The target was a coiled-coil domain-containing protein from Planktothrix sp.

Target sequence: QSKQNQINTLNSQLNKANYDIKELHAQKNVLSQKINCLNQDINQKQAEINQLTRQLIQYSNMRIAEGKYIGNIKEKNSRYHFNPKCPDWKMLVAEYVLRLDDSPNRNIVSSNNSRIFIKHHLKKCKNCSQLN

Starting nanobody binder, numbered sequentially: QVQLVETGGGLVQAGGSLRLSCVASGGTVNFFSMGWFRQAPGKERDFVAGILAGSTSPYYQDSVKGRFTISRDNAKNTVYLQMNSLKPEDTAVYYCKANYISSIRTGRIESVWGRGTLVTVSS

Predicted complex (target, then binder):
Amino acid sequence: QSKQNQINTLNSQLNKANYDIKELHAQKNVLSQKINCLNQDINQKQAEINQLTRQLIQYSNMRIAEGKYIGNIKEKNSRYHFNPKCPDWKMLVAEYVLRLDDSPNRNIVSSNNSRIFIKHHLKKCKNCSQLN
Amino acid sequence: QVQLVETGGGLVQAGGSLRLSCVASGGTVNFFSMGWFRQAPGKERDFVAGILAGSTSPYYQDSVKGRFTISRDNAKNTVYLQMNSLKPEDTAVYYCKANYISSIRTGRIESVWGRGTLVTVSS
């Protein structure tokens, strides 16, 4: 009779343990699905960040010389530019951006003051004055 | 680390064509501002063509407009310089350059040069 009571208790404990294991597996599966959804959301947000970063870089590249004069002071008889609609202004800004790490090489200069260009014998671009 | 490797240089007769390739590793060319520069013997390294990050509008030095075309192939992570109607004056070592954001959080911009590829145009 006492051994039968011990058997009944152990069987009850075993049934509880098996039920708990089954519940833990279900919880693990739910968490795994949540992790997969979060990873997909992270990937989607990373793609958005990359697209916005490209747009920001393009905007920043064109604005680095906005409102400034730009010219190649090593190119004799060249002109300096100030109008963003001028194709030559755009070309010079593109080269300027691509040469930002060439600090010892100061061929292309961007400045608020036109005197540096006049000092180097550059003349003002006619197209920049005529474009609206 | 971003690395750039130029290929496609060689010897060509005046009037001929060459296509230079710049293959990037360690980054995505679509996010780079990319350019081609050239250096003739005894001269400074000159800008040839560029395409800025996030833009489809290329820019060209006046002496190559209408003859050279820069393009970007995101699938191959490659930037090309198609050079047509080549002249002896085009003889130089051609370099590919990239500027890119190395940290999105800080906005730090870094740059890298390729090793160069020699283009010789004979008369």
């Amino acid at each position: 009779q006492s051994k039968q009571n011990q058997i009944n208790t152990l069987n009850s404990q075993l049934n509880k343990a098996n039920y708990d294991i089954k519940e833990l597996h279900a919880q693990k599966n739910v968490l795994s699905q949540k992790i997969n959804c979060l990873n997909q959301d992270i990937n989607q947000k990373q793609a958005e960040i990359n697209q916005l970063t490209r747009q920001l870089i393009q905007y920043s590249n064109m604005r680095i010389a906005e409102g400034k004069y730009i010219g190649n002071i090593k190119e004799k008889n060249s002109r300096y530019h100030f109008n963003p609609k001028c194709p030559d202004w755009k070309m010079l800004v593109a080269e300027y951006v691509l040469r930002l790490d060439d600090s010892p090489n100061r061929n292309i200069v961007s400045s608020n003051n036109s005197r540096i260009f006049i000092k180097h014998h550059l003349k003002k671009c006619k197209n920049c004055s005529q474009l609206n | 680390q971003v690395q750039l490797v130029e290929t496609g240089g060689g010897l060509v007769q005046a009037g001929g064509s060459l296509r230079l390739s710049c293959v990037a590793s360690g980054g995505t060319v679509n996010f780079f501002s990319m350019g081609w520069f050239r250096q003739a013997p005894g001269k400074e390294r000159d800008f040839v063509a560029g395409i800025l990050a996030g833009s489809t509008s290329p820019y060209y030095q006046d002496s190559v407009k209408g003859r050279f075309t820069i393009s970007r192939d995101n699938a191959k992570n490659t930037v090309y310089l198609q050079m047509n109607s080549l002249k002896p004056e085009d003889t130089a070592v051609y370099y590919c350059k990239a500027n890119y954001i190395s940290s999105i959080r800080t906005g730090r911009i870094e740059s890298v040069w390729g090793r160069g590829t020699l283009v010789t145009v004979s008369s």

Nothing here was measured: every structure and every effect on binding is a computed prediction.

## Variant 1

Asn30→Gln and Phe31→Glu altered the binder's CDR1, where Asn30 grazed target Arg54 and Phe31 lay against target Asn50 and Arg54. Binding-wise, the variant was predicted to be essentially unchanged. Gln30 found no lasting partner, and Glu31 rested on target Thr53. The ring at 31 seemed dispensable, but the starting design remained the incumbent.

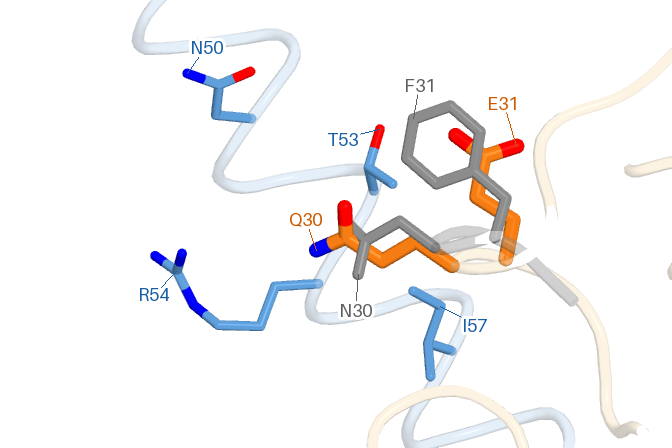
Phe31→Glu and Asn30→Gln, with old side chains in gray, new ones in orange, and target Asn50, Thr53, Arg54 and Ile57 in blue. These views use one predicted model apiece and draw its polar contacts as dashes; the description keeps to bonds found in a majority of the models.

## Variant 2

Gly50→Glu and Gly54→Ala added side chains to CDR2, where Gly50 brushed target Leu98 and Gly54 brushed target Arg54 and Gln58. Basically, the pair pushed predicted binding nowhere. The binder docked differently, with Glu50 hydrogen-bonding to target Ser103 and Asn105, and Ala54 meeting target Met91 and forming a backbone hydrogen bond with Glu95. This arrangement apparently only matched the old one, and the incumbent stayed.

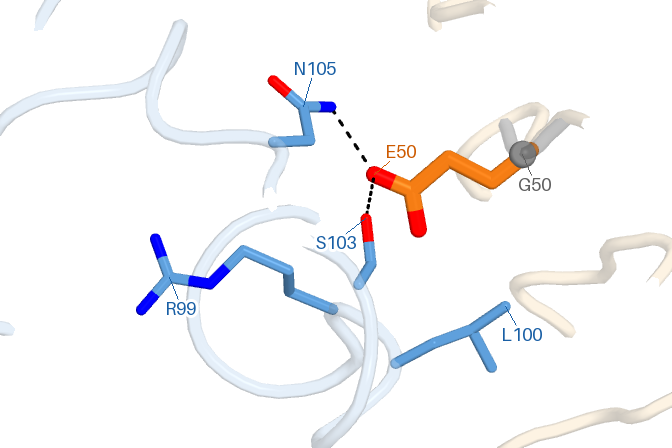
Gly50→Glu near target Arg99, Leu100, Ser103 and Asn105, with the old binder overlaid on the new pose.

## Variant 3

Tyr59→Phe removed a hydroxyl from a CDR2 ring lying on target Lys90, Met91 and Ala94, while Ile101→Glu charged a CDR3 residue touching target Ile57. Once both were introduced, the predicted interaction weakened. No reliable placement emerged. A carboxylate would be a poor partner for isoleucine, though the lost hydroxyl may also have mattered.

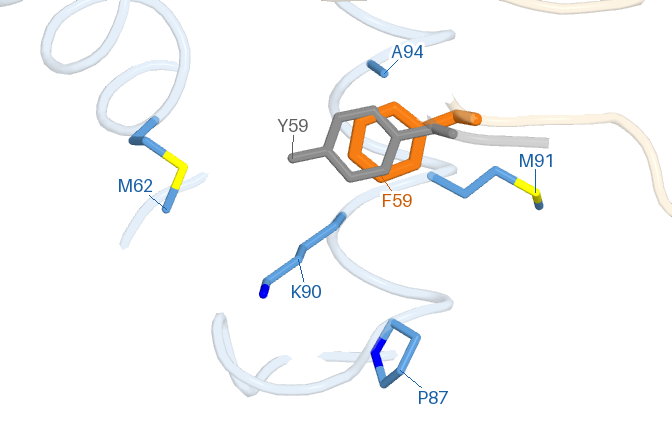
Tyr59→Phe beside target Lys90, Met91 and Ala94.

## Variant 4

Leu52→Pro replaced a CDR2 contact with target Asn61 and Ala94. Lys97→Leu replaced a CDR3 lysine that leaned on target Leu98, hydrogen-bonded to its backbone and formed a salt bridge with target Asp101. The binder bearing both was predicted to stick worse than the incumbent, and its position was uncertain. Leucine cannot supply lysine's polar bonds, and proline may have distorted CDR2.

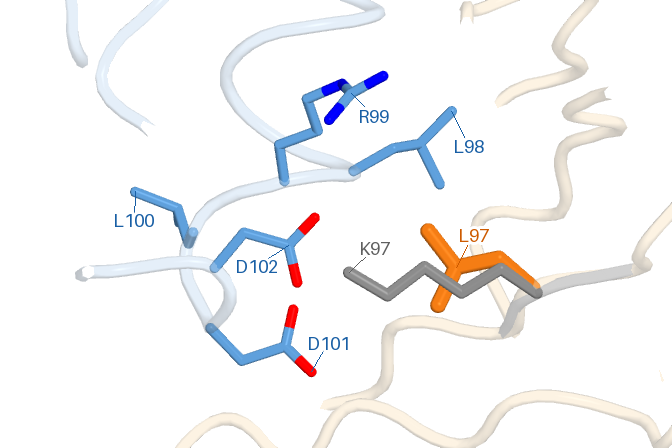
Lys97→Leu near target Leu98 and Asp101, with the variant overlaid on the earlier pose.

## Variant 5

Ser33→Tyr enlarged a CDR1 residue that hydrogen-bonded to target Asn61, and Tyr59→His changed the ring on target Lys90, Met91 and Ala94. Binding-wise, this variant was predicted to be impaired. It could not be docked convincingly. Tyrosine may have been too bulky for the serine's place, though the two effects were not separated.

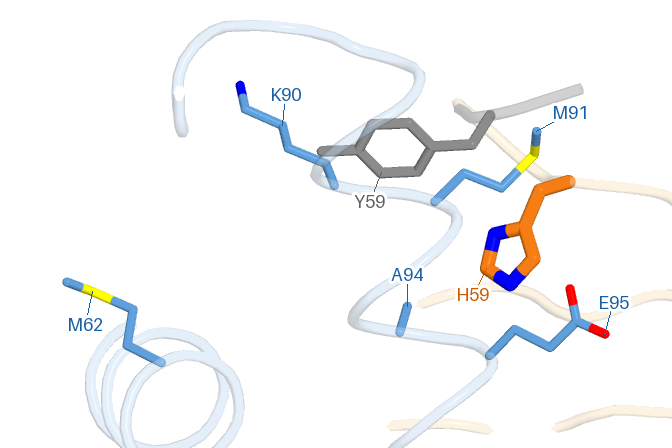
Tyr59→His among target Lys90, Met91, Ala94 and Glu95.

## Variant 6

Leu52→Tyr and Ala53→Gln enlarged adjacent CDR2 residues, the first touching target Asn61 and Ala94, the second target Ile57. Basically, they pushed predicted binding downward. With no dependable model of the complex, crowding at 52 or a polar amide against Ile57 remained only possible explanations.

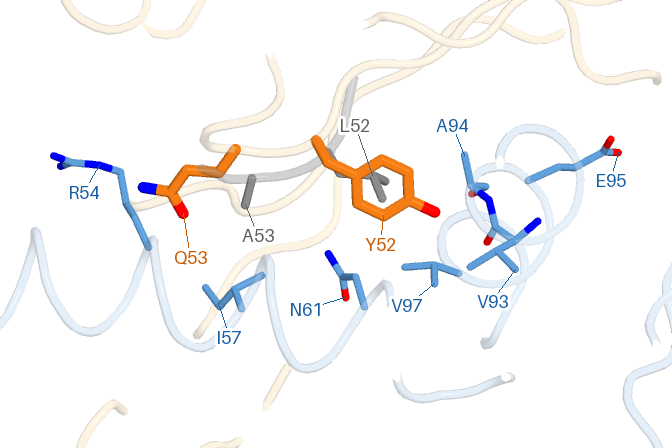
Leu52→Tyr and Ala53→Gln near target Ile57, Asn61 and Ala94, with the variant overlaid on the earlier pose.

## Variant 7

Asn30→Phe and Gly50→Ile put large hydrophobic groups where the binder only skimmed target Arg54 and Leu98, respectively. Once they were introduced, the modelled interaction weakened, and no clear docking remained. Both side chains tried at 50 accompanied a changed or uncertain pose, hinting that the original arrangement left little room there.

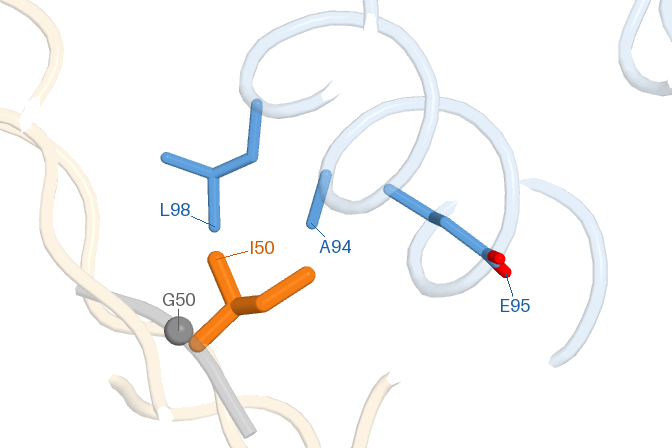
Gly50→Ile beside target Ala94, Glu95 and Leu98.

## Variant 8

Tyr59→Phe returned at the patch of target Lys90, Met91 and Ala94, now with Asn99→Ser. In CDR3, Asn99 had hydrogen-bonded to the backbone of target Val97 and touched Leu98. This binder was expected to stick worse than the incumbent, and its placement was unresolved. Serine may have been too short for that bond, but Phe59, shared with variant 3, was also suspect.

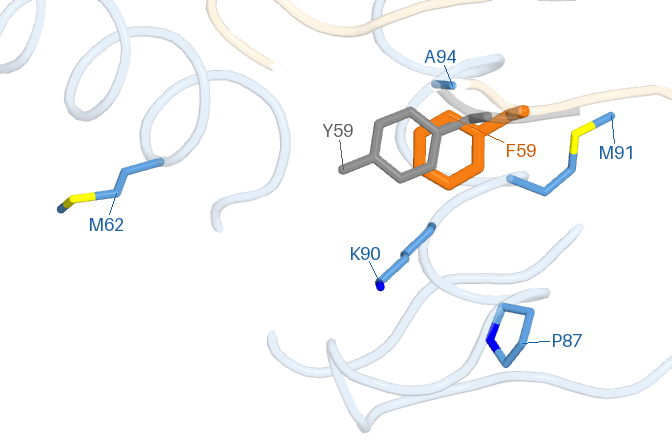
Tyr59→Phe with target Met62, Pro87, Lys90, Met91 and Ala94.

## Variant 9

Ala53→Phe and Ser57→Glu changed CDR2, where Ala53 touched target Ile57 and Ser57 had no regular partner. Binding-wise, the variant was predicted to be greatly improved, and it became the incumbent.

Glu57 formed a salt bridge with target Lys90, while Phe53 only grazed target Ile57 and Asn61. Binder Phe32 settled onto target Ile57 and Ser60 and gained a backbone hydrogen bond to Asn61. Binder Phe31 left target Asn50, and binder Lys97 stopped packing against target Leu98. The new charge pair was a plausible contributor, as was the shift in CDR1.

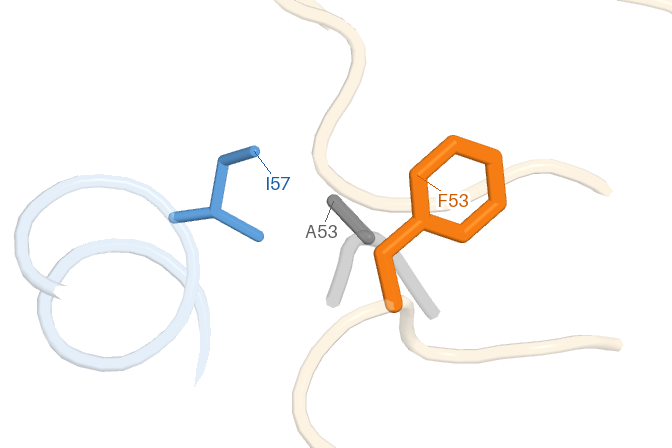
Ala53→Phe beside target Ile57.

## Variant 10

Phe32→Met replaced the CDR1 ring covering target Ile57, Ser60, Asn61 and Ile64. Ile109→Leu reshaped a CDR3 contact with target Ile64 and Leu100. Basically, the pair pushed computed binding downward. Met32 kept the backbone bond to Asn61, but neither new residue reached Ile64, Leu109 hardly met Leu100, and binder Leu52 lost Asn61. Looser packing around 109 may have contributed.

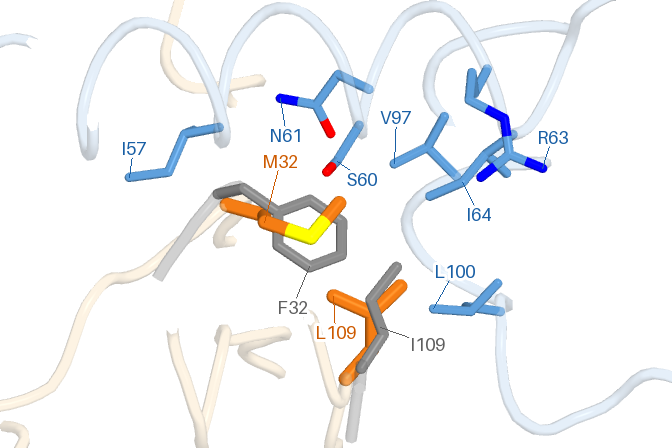
Phe32→Met and Ile109→Leu near target Ile57, Asn61, Ile64 and Leu100.

## Variant 11

Glu57→Ser removed the binder's salt-bridge partner for target Lys90, and Ile109→Leu again altered the contact with target Ile64 and Leu100. Once both were introduced, the predicted interaction weakened sharply. No trustworthy complex was obtained. Variant 10 had carried Leu109 with a smaller loss, which pointed toward the missing salt bridge without proving it.

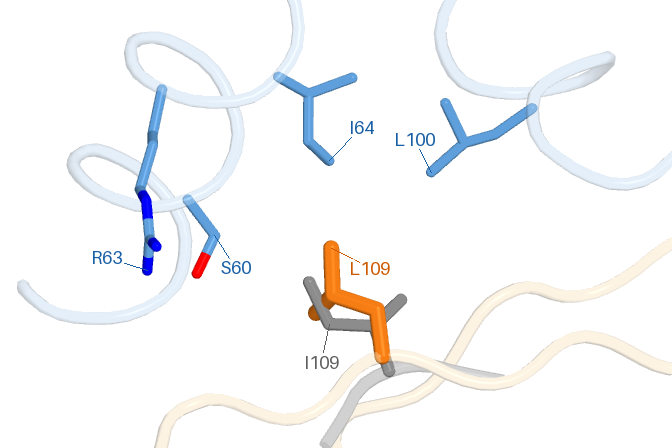
Ile109→Leu beside target Ser60, Arg63, Ile64 and Leu100.

## Variant 12

Asn30→Ser and Gly54→Tyr changed marginal contacts: Asn30 brushed target Thr53, and Gly54 brushed target Gln58 and Asn61. The binder bearing them was predicted to stick far worse than the incumbent, with no well-defined position. Such light contacts did not explain the drop, although CDR2 may have needed a small residue at 54.

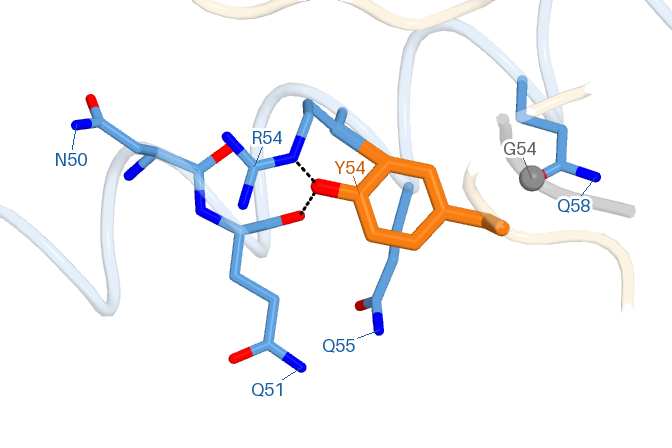
Gly54→Tyr near target Arg54, Gln55 and Gln58.

## Variant 13

Leu52→Tyr was paired with Gly107→Gln. Leu52 now lay against target Asn61, Ala94 and Val97, while Gly107 in CDR3 skimmed target Arg63. Binding-wise, the variant was predicted to be severely impaired. Its docking was doubtful, as in variant 6. Tyrosine perhaps overfilled the leucine's site, though losing glycine's flexibility could also have hurt.

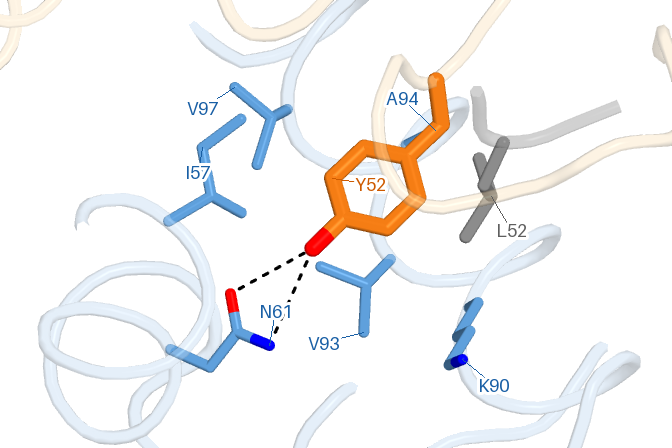
Leu52→Tyr among target Asn61, Val93, Ala94 and Val97.

## Variant 14

Asn30→Thr and Phe32→Thr placed small, branched residues in CDR1. Asn30 had grazed target Thr53, while Phe32 covered target Ile57, Ser60, Asn61 and Ile64. Basically, the pair pushed predicted binding upward, giving a new incumbent.

Both threonines packed against Ile57, as did binder Phe53, and position 32 kept its backbone hydrogen bond to Asn61. Binder Gly54 gained a backbone bond to target Gln58, while binder Leu52 lost Asn61. Gathering around Ile57 seemingly outweighed the ring's broader reach.

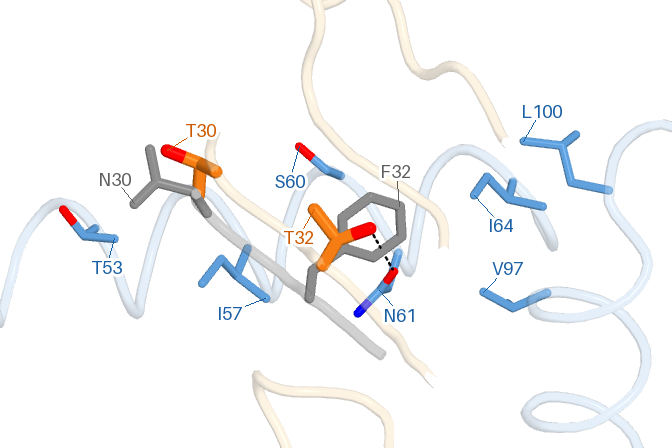
Phe32→Thr and Asn30→Thr near target Thr53, Ile57, Ser60 and Asn61.

## Variant 15

Tyr59→His was combined with Ile101→Phe. By now binder Tyr59 touched target Lys90 and Ala94, and binder Ile101 touched target Leu56. Once both were introduced, the predicted interaction strengthened, and this variant became the incumbent.

His59 added target Met91, and Phe101 spread across target Leu56, Ile57 and Ser60. Binder Lys97 packed against target Leu98 again, though Gly54 lost its bond to target Gln58 and Asn99 its contact with target Leu100. Fuller packing probably helped. The loss with His59 in variant 5 may therefore have reflected Tyr33 or the different background.

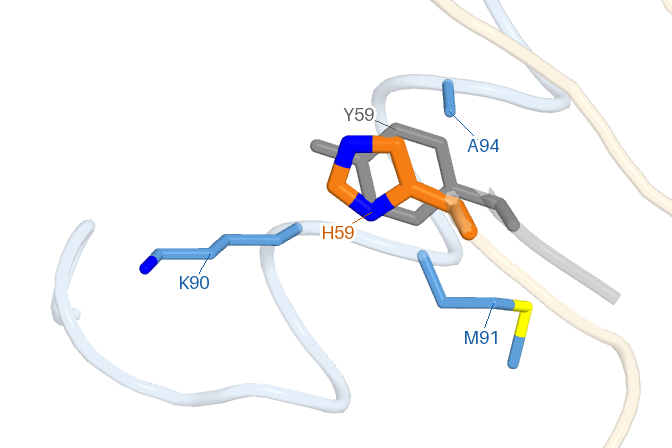
Tyr59→His against target Lys90, Met91 and Ala94.

## Variant 16

Thr32→Ile changed the residue touching target Ile57 and bonded to Asn61, while His59→Tyr restored the original ring at target Lys90, Met91 and Ala94. This binder was predicted to stick much worse than the incumbent. Ile32 kept the backbone bond but lost Ile57, and Tyr59 lost Met91. Binder Lys97 stopped packing on target Leu98, although Asn99 regained target Leu100. The smaller residues apparently fitted better here, but neither substitution was tested alone.

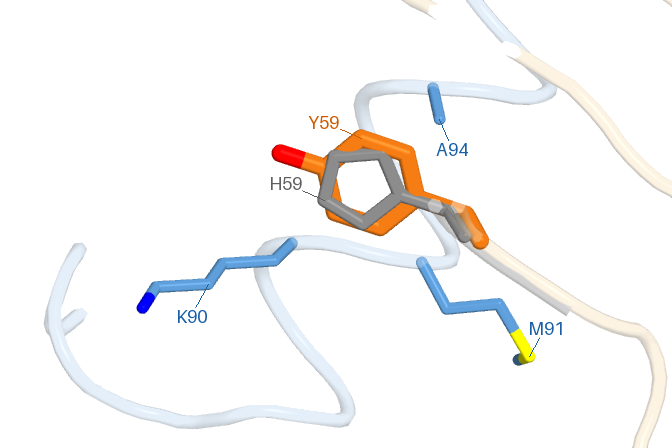
His59→Tyr beside target Lys90, Met91 and Ala94.

## Variant 17

Leu52→Gln made the contact with target Ala94 and Val97 polar, and Ser111→Thr added a methyl to a CDR3 residue against target Asp101. Binding-wise, the variant was predicted to be heavily impaired, and no credible pose emerged. Every replacement of Leu52 had accompanied a loss, suggesting that its shape and hydrophobicity both mattered, though each came with a second substitution.

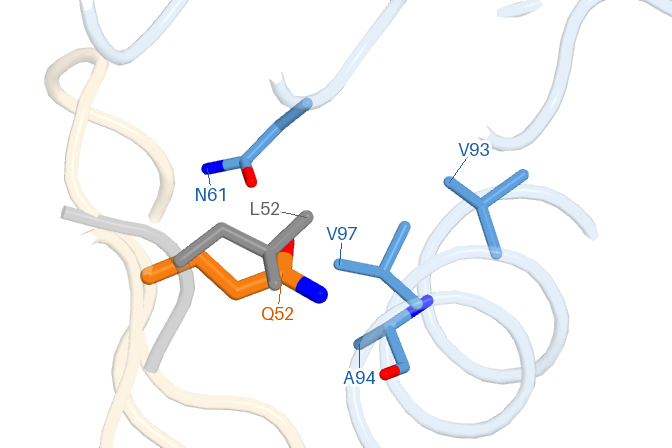
Leu52→Gln near target Asn61, Val93, Ala94 and Val97, with the variant overlaid on the earlier pose.

## What the predictions favored

Variant 15 was the best overall, carrying Asn30→Thr, Phe32→Thr, Ala53→Phe, Ser57→Glu, Tyr59→His and Ile101→Phe. Its interface was confidently modelled, and its predicted binding was far better than the starting design's.

Final sequence: QVQLVETGGGLVQAGGSLRLSCVASGGTVTFTSMGWFRQAPGKERDFVAGILFGSTEPHYQDSVKGRFTISRDNAKNTVYLQMNSLKPEDTAVYYCKANYFSSIRTGRIESVWGRGTLVTVSS

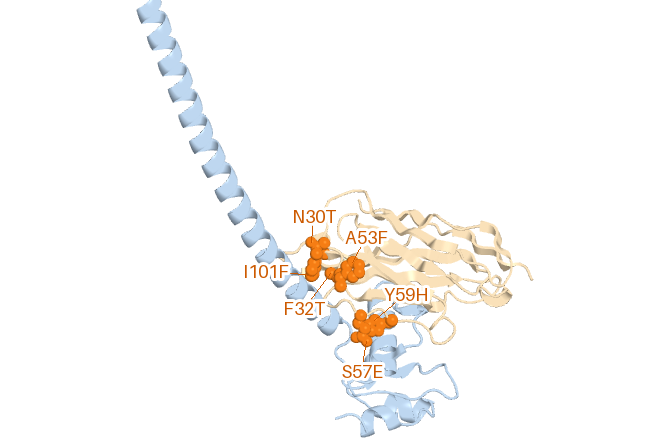
The whole final complex, with the target in pale blue, the binder in pale orange and side chains that differ from the start as orange spheres.

The predictions favored surrounding target Ile57 with small threonines at binder positions 30 and 32 and phenylalanines at 53 and 101, while keeping the backbone bond from 32 to target Asn61. Around target Lys90, Met91, Ala94 and Val97, they favored an acid at 57, a compact polar ring at 59 and leucine at 52.

Along target Val97 to Asp101, the favored design kept Lys97 for its salt bridge and backbone bond, Asn99 for hydrogen bonding, and Ile109 and Ser111 for packing. The framework contributed too: Phe37 and Phe47 packed against target Leu98, Arg45 made a backbone hydrogen bond to target Arg99, and Trp113 hydrogen-bonded to target Asp101.

Because substitutions came in pairs, individual preferences remained inferences. With that caution, the predictions argued against bulky residues at binder positions 33, 50 and 54, an acid at 101, phenylalanine at 59, replacing Leu52, and removing the charge from Glu57 or Lys97.